# Side-chain substitutions at an antibody interface with a Nudix hydrolase domain

A helical phenylalanine, set among aliphatic and charged neighbours, was the most distinctive residue of the site studied here. The target was a Nudix hydrolase domain-containing protein from the Patescibacteria group, and the binder an antibody Fv. All structures and binding effects came from computation rather than measurement.

Target sequence: MSKFQKIESIGIVLLNAQNKVLVVFKKMTRVWEYPQGTREVNEDPLETLKREVAEETNIKNFRLVKDFCKKTYYRFSRDKELFDKTVTYFLGMTNEEVKLSEEHEQYRWCSFEEANRLFRHENHKKVLEAVVKRLGQPLIYLD

Starting design: VH: QVQLVQSGAEVKKPGSSVKVSCKVSGGSISDYFFNWVRQAPGQGLEWMGRIFPLFSLINYAQKFQGRVTITADESTSTAYMELSSLRSEDTAVYYCARQEFDQNELIWGQGTMVTVSS VL: DIQMTQSPSSLSASVGDRVTITCQASQDIKTSVNWYQHKPGKAPNLLISDASPPQTGVPSRFSGSGSGTHFTFTISSLQPEDIATYYCQHNYRPFRWTFGQGTKLEIK

This is the structural model for those sequences.
């Protein structure tokens, strides 16, 4: 049995002041997803998150919601290699505008219904549902 | 402008059921909470339950568990509350309310009078 | 369910008076309390959310405070149009509300 290589990624459900969800389009895979990136060696999740959000969107300031952490898992194969991917999602708020890099990704600020419709992967929809459940409670932010 | 328009007044016999509708005009139904609240004559406000239609996330107040059914039809932009096994003490005005996540924006329907009498 | 106990059940005051209504929760709900004004023939009106400053468009004479299990709603200078029944309501547990029994406010 081939051994699965592990991939750890950190993602964020990012909301603006109008409670719209930021989704980004990855040209390589041709899917809409949340901003996310692979964790670097010896990097804690918050460092990864700040780096990835800034790299993809040029958003540098956002507030994380306390007591939200949703993990998703899936397996895939690529070029005869097997992968176990874990994505850990946080929930955050920002008032900043998006400025994508020139690396040809698209973005949208979506209603929850639009985001759910755009997502093809069930894990992205499950994350969105978890966000709705968390937003049914008062928000407390990490400083 | 978003408005919630409820179905008209009803008179019902004890033991029957009533289904009140709440139609959204000028806005979405899928990604908002819809609450149902009633007020009997001379009584306070009483929360009955709510739905988040996109994910069919439904909660009922313990008092109404087993008698109330809350649903939504996204194709008609309409939320529903059905109350079964009606009694005279179920005579009340029934309200629907669309809620944002943090309750900063709350839009109410006009209310539906339901009278339960023999 | 979390119980919300309001006091007093009714209250009579003069125009210009300071009015205070209290609400006690049966368990710690942090600041997750809302205050509604309800006038006959109208839908309830949310005045205060999360025991914080009043909602946009709400007169500044209305205020809320408190945390944990004890909460206070205040009208700093009572006006004739403030005749209504006032309710506290918790939203601490996801997808659940409970209203207090109400406080009927009348003007002398």
């Amino acid at each position: 049995m081939s051994k699965f290589q592990k991939i750890e990624s950190i993602g964020i459900v990012l909301l603006n002041a109008q409670n719209k969800v930021l989704v980004v389009f990855k040209k390589m895979t041709r899917v809409w997803e949340y901003p996310q990136g692979t964790r670097e060696v010896n990097e804690d999740p918050l460092e990864t998150l700040k780096r990835e959000v800034a790299e993809e969107t040029n958003i540098k300031n956002f507030r994380l919601v306390k007591d939200f952490c949703k993990k998703t898992y899936y397996r895939f194969s690529r070029d005869k290699e097997l992968f176990d991917k874990t994505v850990t999602y946080f929930l955050g708020m920002t008032n900043e505008e998006v400025k994508l890099s020139e690396e040809h990704e698209q973005y949208r600020w979506c209603s929850f219904e639009e985001a759910n419709r755009l997502f093809r992967h069930e894990n992205h929809k499950k994350v969105l549902e978890a966000v709705v459940k968390r937003l049914g409670q008062p928000l407390i932010y990490l400083d | 402008q978003v408005q919630l328009v409820q179905s008209g007044a009803e008179v019902k016999k004890p033991g029957s059921s009533v289904k009140v509708s709440c139609k959204v005009s000028g806005g979405s139904i899928s990604d908002y909470f819809f609450n149902w609240v009633r007020q009997a004559p001379g009584q306070g406000l009483e929360w009955m339950g709510r739905i988040f239609p996109l994910f069919s996330l439904i909660n009922y107040a313990q008092k109404f568990q087993g008698r109330v059914t809350i649903t939504a039809d996204e194709s008609t932009s309409t939320a529903y509350m059905e109350l079964s096994s009606l009694r005279s003490e179920d005579t009340a005005v029934y309200y629907c309310a669309r809620q944002e996540f943090d309750q900063n924006e709350l839009i109410w329907g006009q209310g539906t009078m339901v009278t339960v009498s023999s | 369910d979390i119980q919300m106990t309001q006091s007093p059940s009714s209250l009579s005051a003069s125009v210009g008076d300071r009015v205070t209504i209290t609400c006690q929760a049966s368990q710690d709900i942090k600041t997750s309390v809302n205050w509604y004004q309800h006038k006959p023939g109208k839908a309830p009106n949310l005045l205060i959310s999360d025991a914080s400053p009043p909602q946009t468009g709400v007169p500044s004479r209305f205020s809320g405070s408190g945390s944990g299990t004890h909460f206070t709603f205040t009208i700093s200078s009572l006006q004739p149009e403030d005749i209504a029944t006032y309710y506290c309501q918790h939203n601490y547990r996801p997808f659940r509300w409970t209203f207090g029994q109400g406080t009927k406010l009348e003007i002398k």

Numbering is sequential along each chain. Binder residues are marked VH or VL, and unmarked residues belong to the target. Initially, VH CDR2 lay against the helical surface bearing Phe112 and Val132, VH CDR3 reached Asn19 and Leu135, and VL touched Lys133 and Pro138. At each step, a script made substitutions in the incumbent, the best design so far.

## 1. VL 30 and 95

Substituting VL lysine 30 to arginine and phenylalanine 95 to asparagine was expected to improve binding, and both were retained. VL Arg30 reached Ile140 despite the nearby like charge of Lys66. VL Asn95 exchanged packing against Lys133 for a hydrogen bond to Gln137, a suitable partner for an amide, while VH Arg50 gained one to the Gly136 backbone.

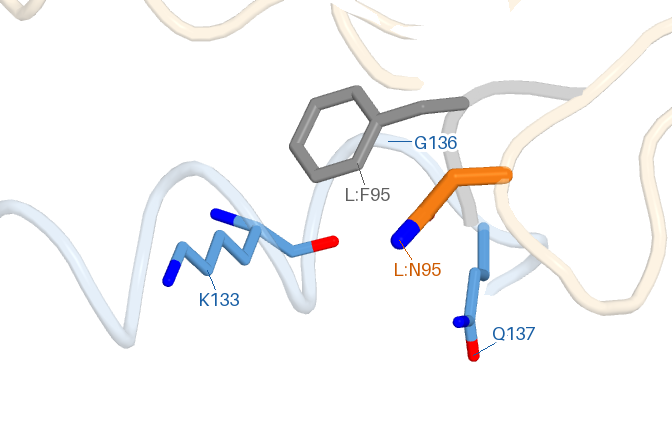
VL phenylalanine 95 to asparagine near Lys133 and Gln137, with the old binder laid onto the new pose (old side chain gray, new orange, target blue). These views use one predicted model apiece and draw its polar contacts as dashes; only those that persist from model to model count as bonds in the text.

## 2. VH 31 and 101

The variant with VH aspartate 31 to asparagine and phenylalanine 101 to tryptophan seemed, in prediction, to bind far less strongly than the incumbent. VH Asp31 had bonded to the Glu113 backbone, and VH Phe101 had rested against Asn19, Phe112 and Leu135. No reliable complex emerged, so crowding by the larger indole remained conjecture.

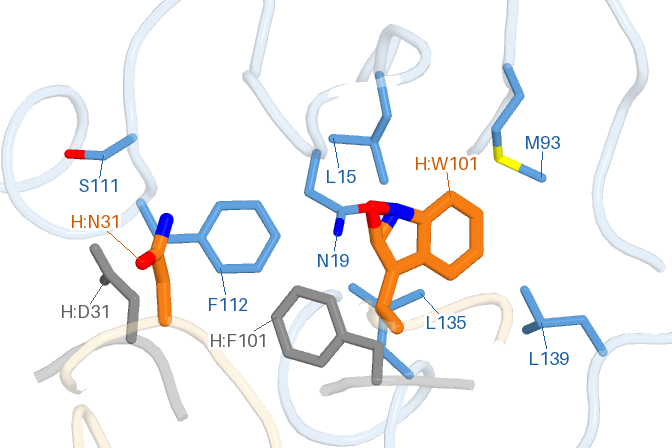
VH phenylalanine 101 to tryptophan and aspartate 31 to asparagine, with Asn19, Phe112 and Leu135.

## 3. VL 32, 91, 93 and 95

In the modelled complex, VL serine 32 to glycine, asparagine 91 to leucine, arginine 93 to serine and asparagine 95 to aspartate together reduced affinity. VL Leu91 preserved packing against Pro138, but the VL Arg93 salt bridge with Asp67 and the VL Asn95 hydrogen bond to Gln137 disappeared. These polar losses were the likeliest cause.

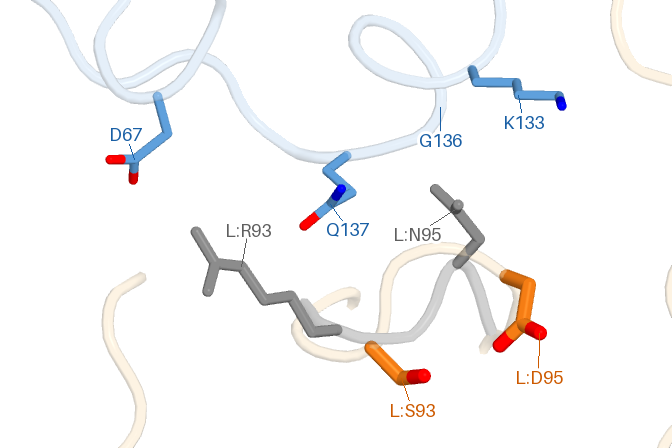
VL asparagine 95 to aspartate and arginine 93 to serine, with Asp67 and Gln137.

## 4. VH 57, 101 and 102; VL 92

After VH leucine 57 to isoleucine, phenylalanine 101 to leucine and aspartate 102 to leucine, with VL tyrosine 92 to phenylalanine, predicted affinity was higher. All four were carried forward. Whereas VH Asp102 had lacked a stable partner, VH Leu102 settled against Leu15, Asn19, Met93 and Leu135. VH Leu101 kept Phe112 and Leu135, and VH Glu100 and VH Gln103 gained hydrogen bonds to Asn19. Covering this largely nonpolar patch probably helped, although no substitution was isolated.

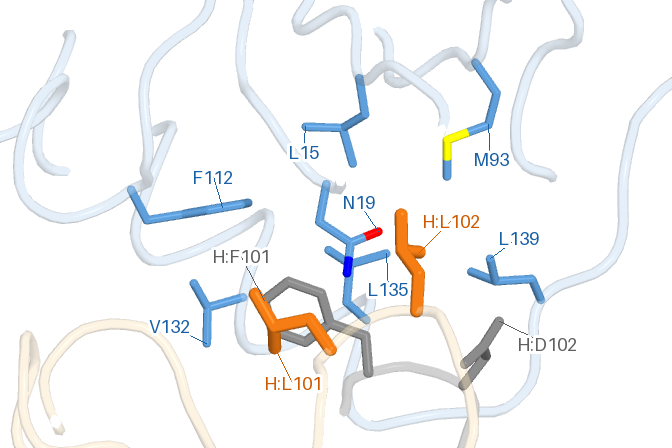
VH phenylalanine 101 to leucine and aspartate 102 to leucine, with Met93, Phe112 and Leu135.

## 5. VH 32 and 101

This step concerned VH tyrosine 32 to histidine and leucine 101 to phenylalanine, which hurt predicted binding. VH 32 had no persistent contact in either form. The restored ring missed Phe112, VH Leu102 lost Leu135, and VH Glu100 lost its bond to Asn19, suggesting that aromatic bulk displaced the loop.

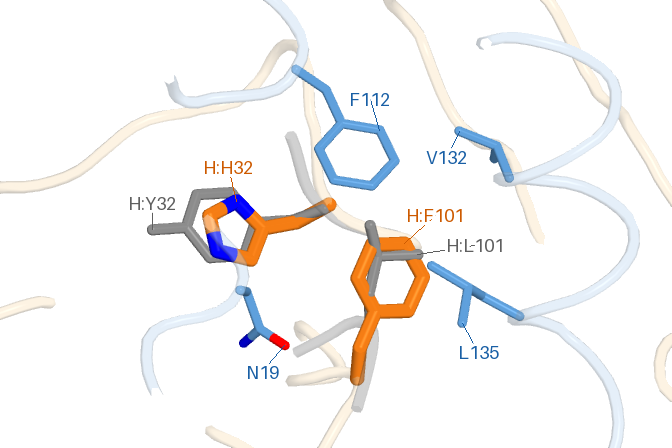
VH leucine 101 to phenylalanine and tyrosine 32 to histidine, with Phe112 and Leu135.

## 6. VH 56 and 104

By computation, the variant with VH serine 56 to lysine and asparagine 104 to glutamine should have bound about as well as the incumbent, which was kept. Neither position steadily engaged the target before or after.

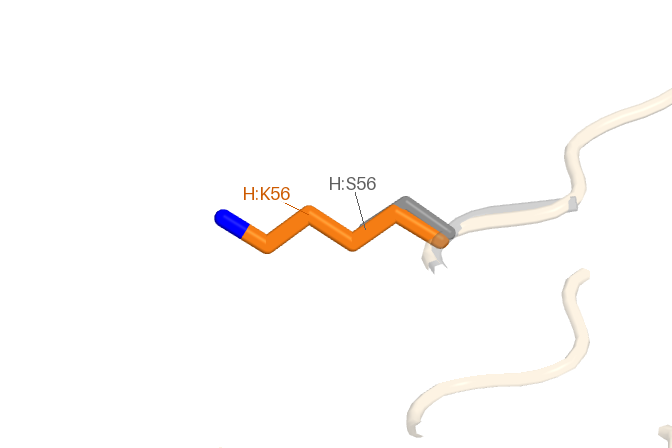
VH serine 56 to lysine, with no target residue near enough to draw.

## 7. VH 52 and 103

VH phenylalanine 52 to leucine and glutamine 103 to tyrosine were expected to weaken binding. VH Leu52 still met Val132, while VH Tyr103 traded a hydrogen bond to Asn19 for one to the Ala17 backbone. Both VH Leu101 and VH Leu102 lost Leu135, a hydrophobic loss that the new bond apparently did not offset.

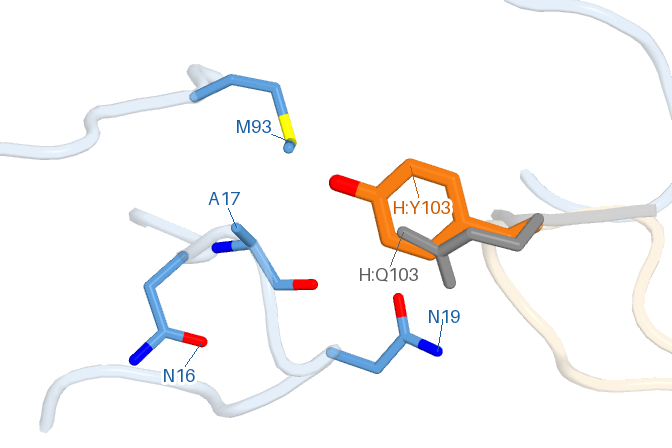
VH glutamine 103 to tyrosine, with Ala17 and Asn19.

## 8. VH 103; VL 91

With VH glutamine 103 to threonine and VL asparagine 91 to valine, modelled binding seemed about as strong as before, and the incumbent stood. The shorter VH Thr103 gave up the hydrogen bond to Asn19, and VH Arg50 lost its bond to Gly136. Neither bond therefore appeared essential.

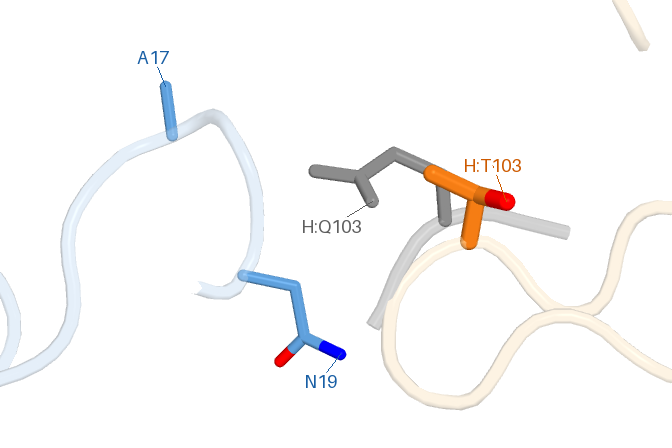
VH glutamine 103 to threonine, with Ala17 and Asn19.

## 9. VH 30, 102 and 103; VL 91

For the complex, VH serine 30 to lysine, leucine 102 to glutamate and glutamine 103 to threonine, with VL asparagine 91 to valine, were computed to reduce affinity sharply. The last two had been neutral together, implicating the first two. VH Lys30 gained a salt bridge with Glu113, but VH Glu102 abandoned Leu15, Met93 and Leu135, lying against Gln18 and Asn19. A carboxylate, costly to strip of water, probably suited the nonpolar patch poorly.

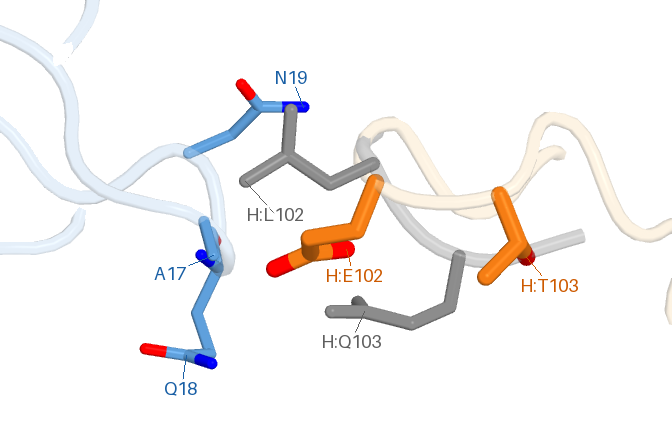
VH leucine 102 to glutamate and glutamine 103 to threonine near Gln18 and Asn19, with the old binder laid onto the new pose.

## 10. VH 101; VL 94

After VH leucine 101 to isoleucine and VL proline 94 to asparagine, predicted affinity rose, giving a new incumbent. VH Ile101 retained Phe112 and Leu135 and added Asn19 and Val132, suggesting that its β-branched shape fitted better. VL 94 made no lasting contact either way, although removing proline could have acted through loop conformation.

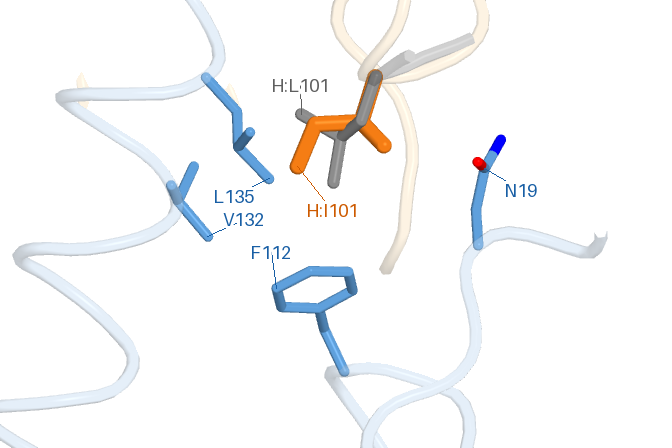
VH leucine 101 to isoleucine, with Asn19, Phe112, Val132 and Leu135.

## 11. VH 101; VL 91

Next came VH isoleucine 101 to phenylalanine and VL asparagine 91 to leucine, which impaired computed binding. VL 91 only grazed Pro138 in either form. VH Phe101 lost Asn19, and VH Leu102 again lost Leu135, consistent with the ring disturbing its neighbour.

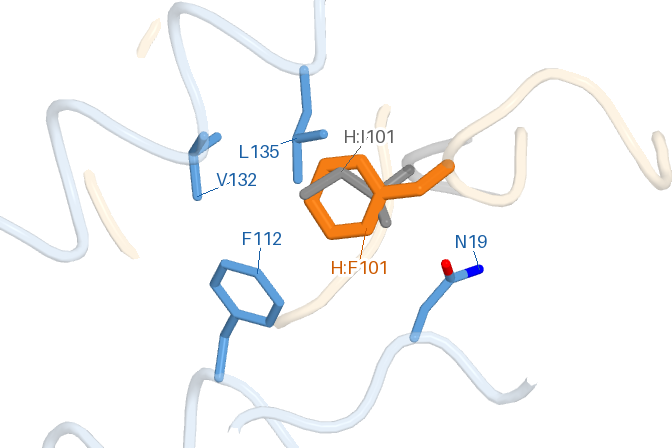
VH isoleucine 101 to phenylalanine, with Phe112, Val132 and Leu135.

## 12. VH 34 and 101

According to the model, the variant with VH phenylalanine 34 to tyrosine and isoleucine 101 to phenylalanine should have bound far less tightly than the incumbent. VH Phe101 lost Val132, VH Leu102 lost Leu135, and VL packing against Pro138 and Ile140 diminished. VH 34 had no stable target partner, so its contacts did not explain why this penalty exceeded the previous one.

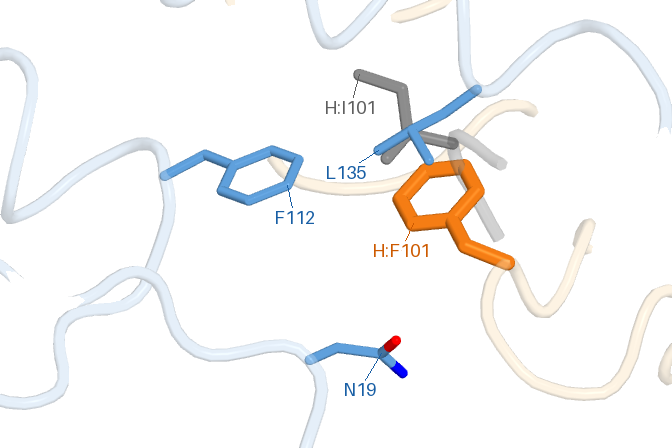
VH isoleucine 101 to phenylalanine near Phe112 and Leu135, with the old binder laid onto the new pose.

## 13. VH 30, 31, 33 and 52

VH serine 30 to tyrosine, aspartate 31 to glycine, phenylalanine 33 to serine and phenylalanine 52 to isoleucine were expected to weaken binding greatly. The variant could not be placed with confidence. It lacked the aspartate that had bonded to the backbone of Phe112 and Glu113, and the rings that had covered Gly136 and Val132; any of these losses might have mattered.

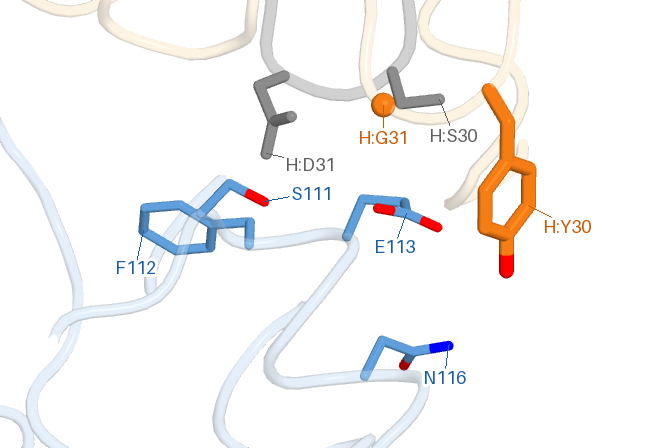
VH aspartate 31 to glycine and serine 30 to tyrosine, with Phe112 and Glu113.

## 14. VH 30, 55 and 57; VL 95

With VH serine 30 to tyrosine, phenylalanine 55 to leucine and isoleucine 57 to leucine, plus VL asparagine 95 to histidine, predicted binding seemed far weaker. VH Phe55 had spanned Asn116, Leu128, Glu129 and Val132, a surface that leucine might cover poorly. Without a dependable pose, the cause remained unresolved.

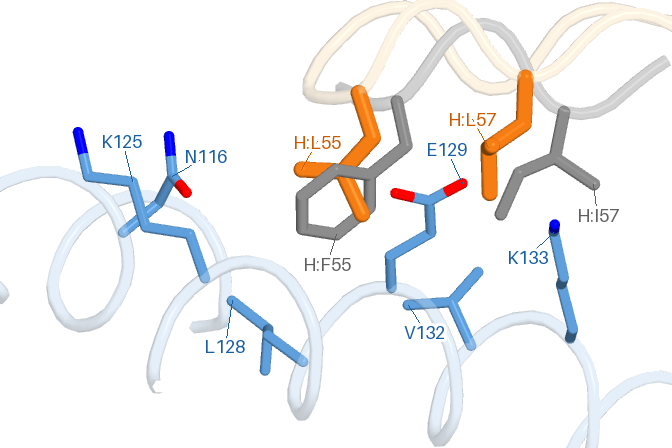
VH phenylalanine 55 to leucine and isoleucine 57 to leucine, with Leu128, Glu129 and Val132.

## 15. VH 52; VL 95

In the computed complex, VH phenylalanine 52 to tyrosine with VL asparagine 95 to phenylalanine was affinity-reducing. Both positions kept their partners, Val132 and Gly136 respectively, and VL Phe95 added Gln137. The cost may have been indirect: VH Asp31 lost its bond to the Phe112 backbone and lay near the like-charged Glu113, while VH Ile101 lost Asn19.

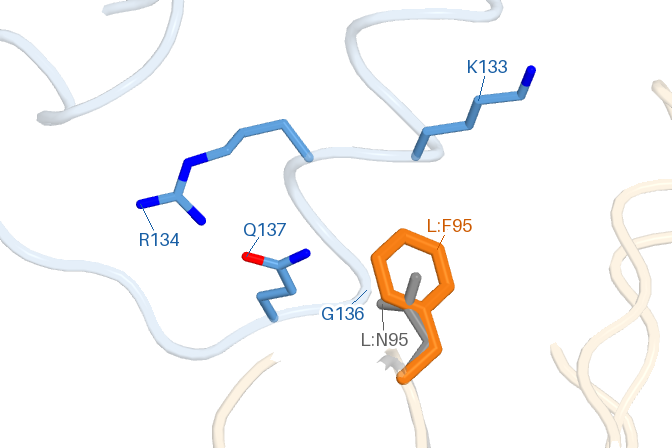
VL asparagine 95 to phenylalanine, with Gly136 and Gln137.

## 16. VH 54, 55, 100 and 102

After VH leucine 54 to isoleucine, phenylalanine 55 to lysine, glutamate 100 to arginine and leucine 102 to tyrosine, predicted affinity was much lower. VH Tyr102 kept the nonpolar patch and bonded to Asn19 and the Asn16 backbone. However, VH Ile54 lost Phe112, and VH Lys55 merely brushed the surface the ring had covered. Poorer packing on the helices plausibly outweighed the gains.

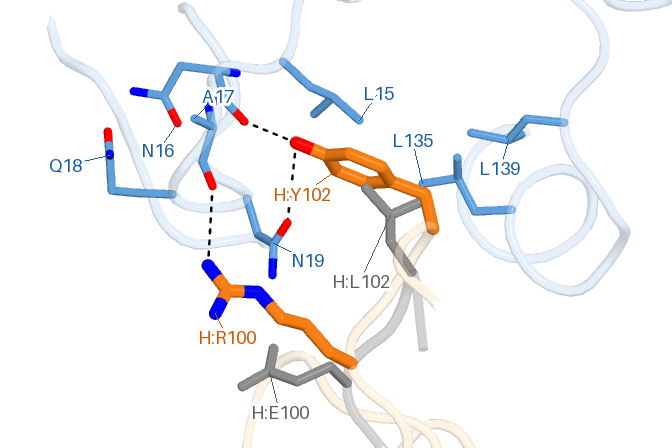
VH leucine 102 to tyrosine and glutamate 100 to arginine, with Asn16, Asn19 and Leu135.

## 17. VH 57, 100 and 102; VL 95

This step combined VH isoleucine 57 to lysine, glutamate 100 to asparagine and leucine 102 to isoleucine with VL asparagine 95 to glutamine, and it hurt predicted binding severely. VH Lys57 formed a salt bridge with Glu129, and VL Gln95 bonded to the Lys133 backbone. Yet VH Lys57 and VH Ile101 both lost Val132, and VH Ile102 missed Leu135. Polar gains again appeared unable to replace hydrophobic packing.

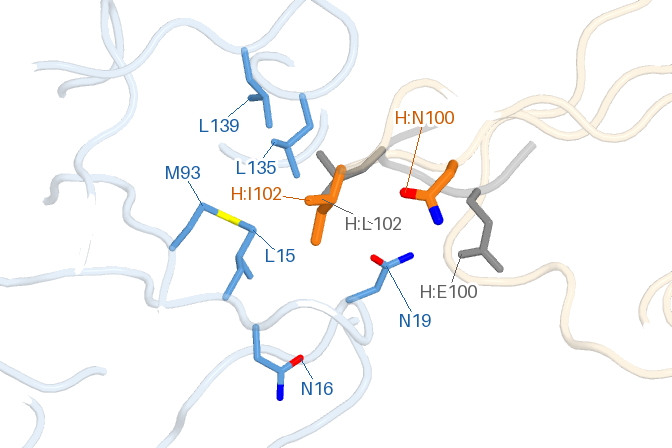
VH leucine 102 to isoleucine and glutamate 100 to asparagine, with Asn19, Met93 and Leu135.

## What the predictions favoured

The best design arose in step 10, combined the substitutions of steps 1, 4 and 10, and was predicted to bind far better than the start, with a confidently modelled interface.

Final design: VH: QVQLVQSGAEVKKPGSSVKVSCKVSGGSISDYFFNWVRQAPGQGLEWMGRIFPLFSIINYAQKFQGRVTITADESTSTAYMELSSLRSEDTAVYYCARQEILQNELIWGQGTMVTVSS VL: DIQMTQSPSSLSASVGDRVTITCQASQDIRTSVNWYQHKPGKAPNLLISDASPPQTGVPSRFSGSGSGTHFTFTISSLQPEDIATYYCQHNFRNNRWTFGQGTKLEIK

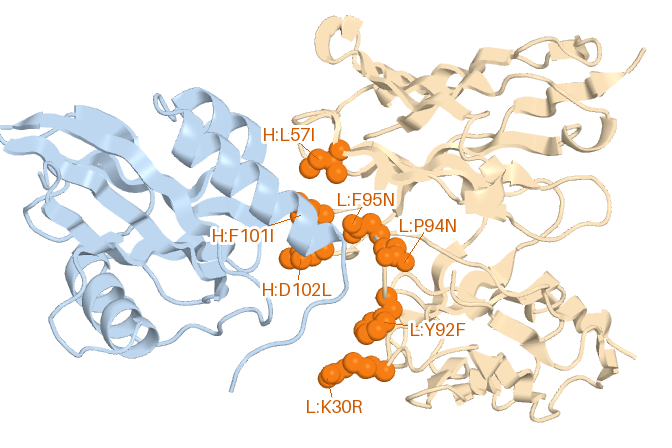
The final complex, with the target pale blue, the binder pale orange and side chains differing from the start as orange spheres.

Because substitutions always came in groups, individual preferences remained inferences. The predictions favoured aliphatic side chains in VH CDR3: isoleucine at VH 101 against Phe112, Val132 and Leu135, and leucine at VH 102 against Met93 and Leu135. Hydrophobic VH Phe52, VH Leu54, VH Phe55 and VH Ile57 covered the helices, while VH Asp31 bonded to the backbone of Phe112 and Glu113. At the edge, VL Arg30 lay against Ile140 and the small, polar VL Asn95 against Gly136.

The predictions disfavoured aromatic bulk at VH 101, a carboxylate at VH 102, lysine at VH 55 or VH 57, and new polar bonds gained at the expense of packing around Val132 and Leu135.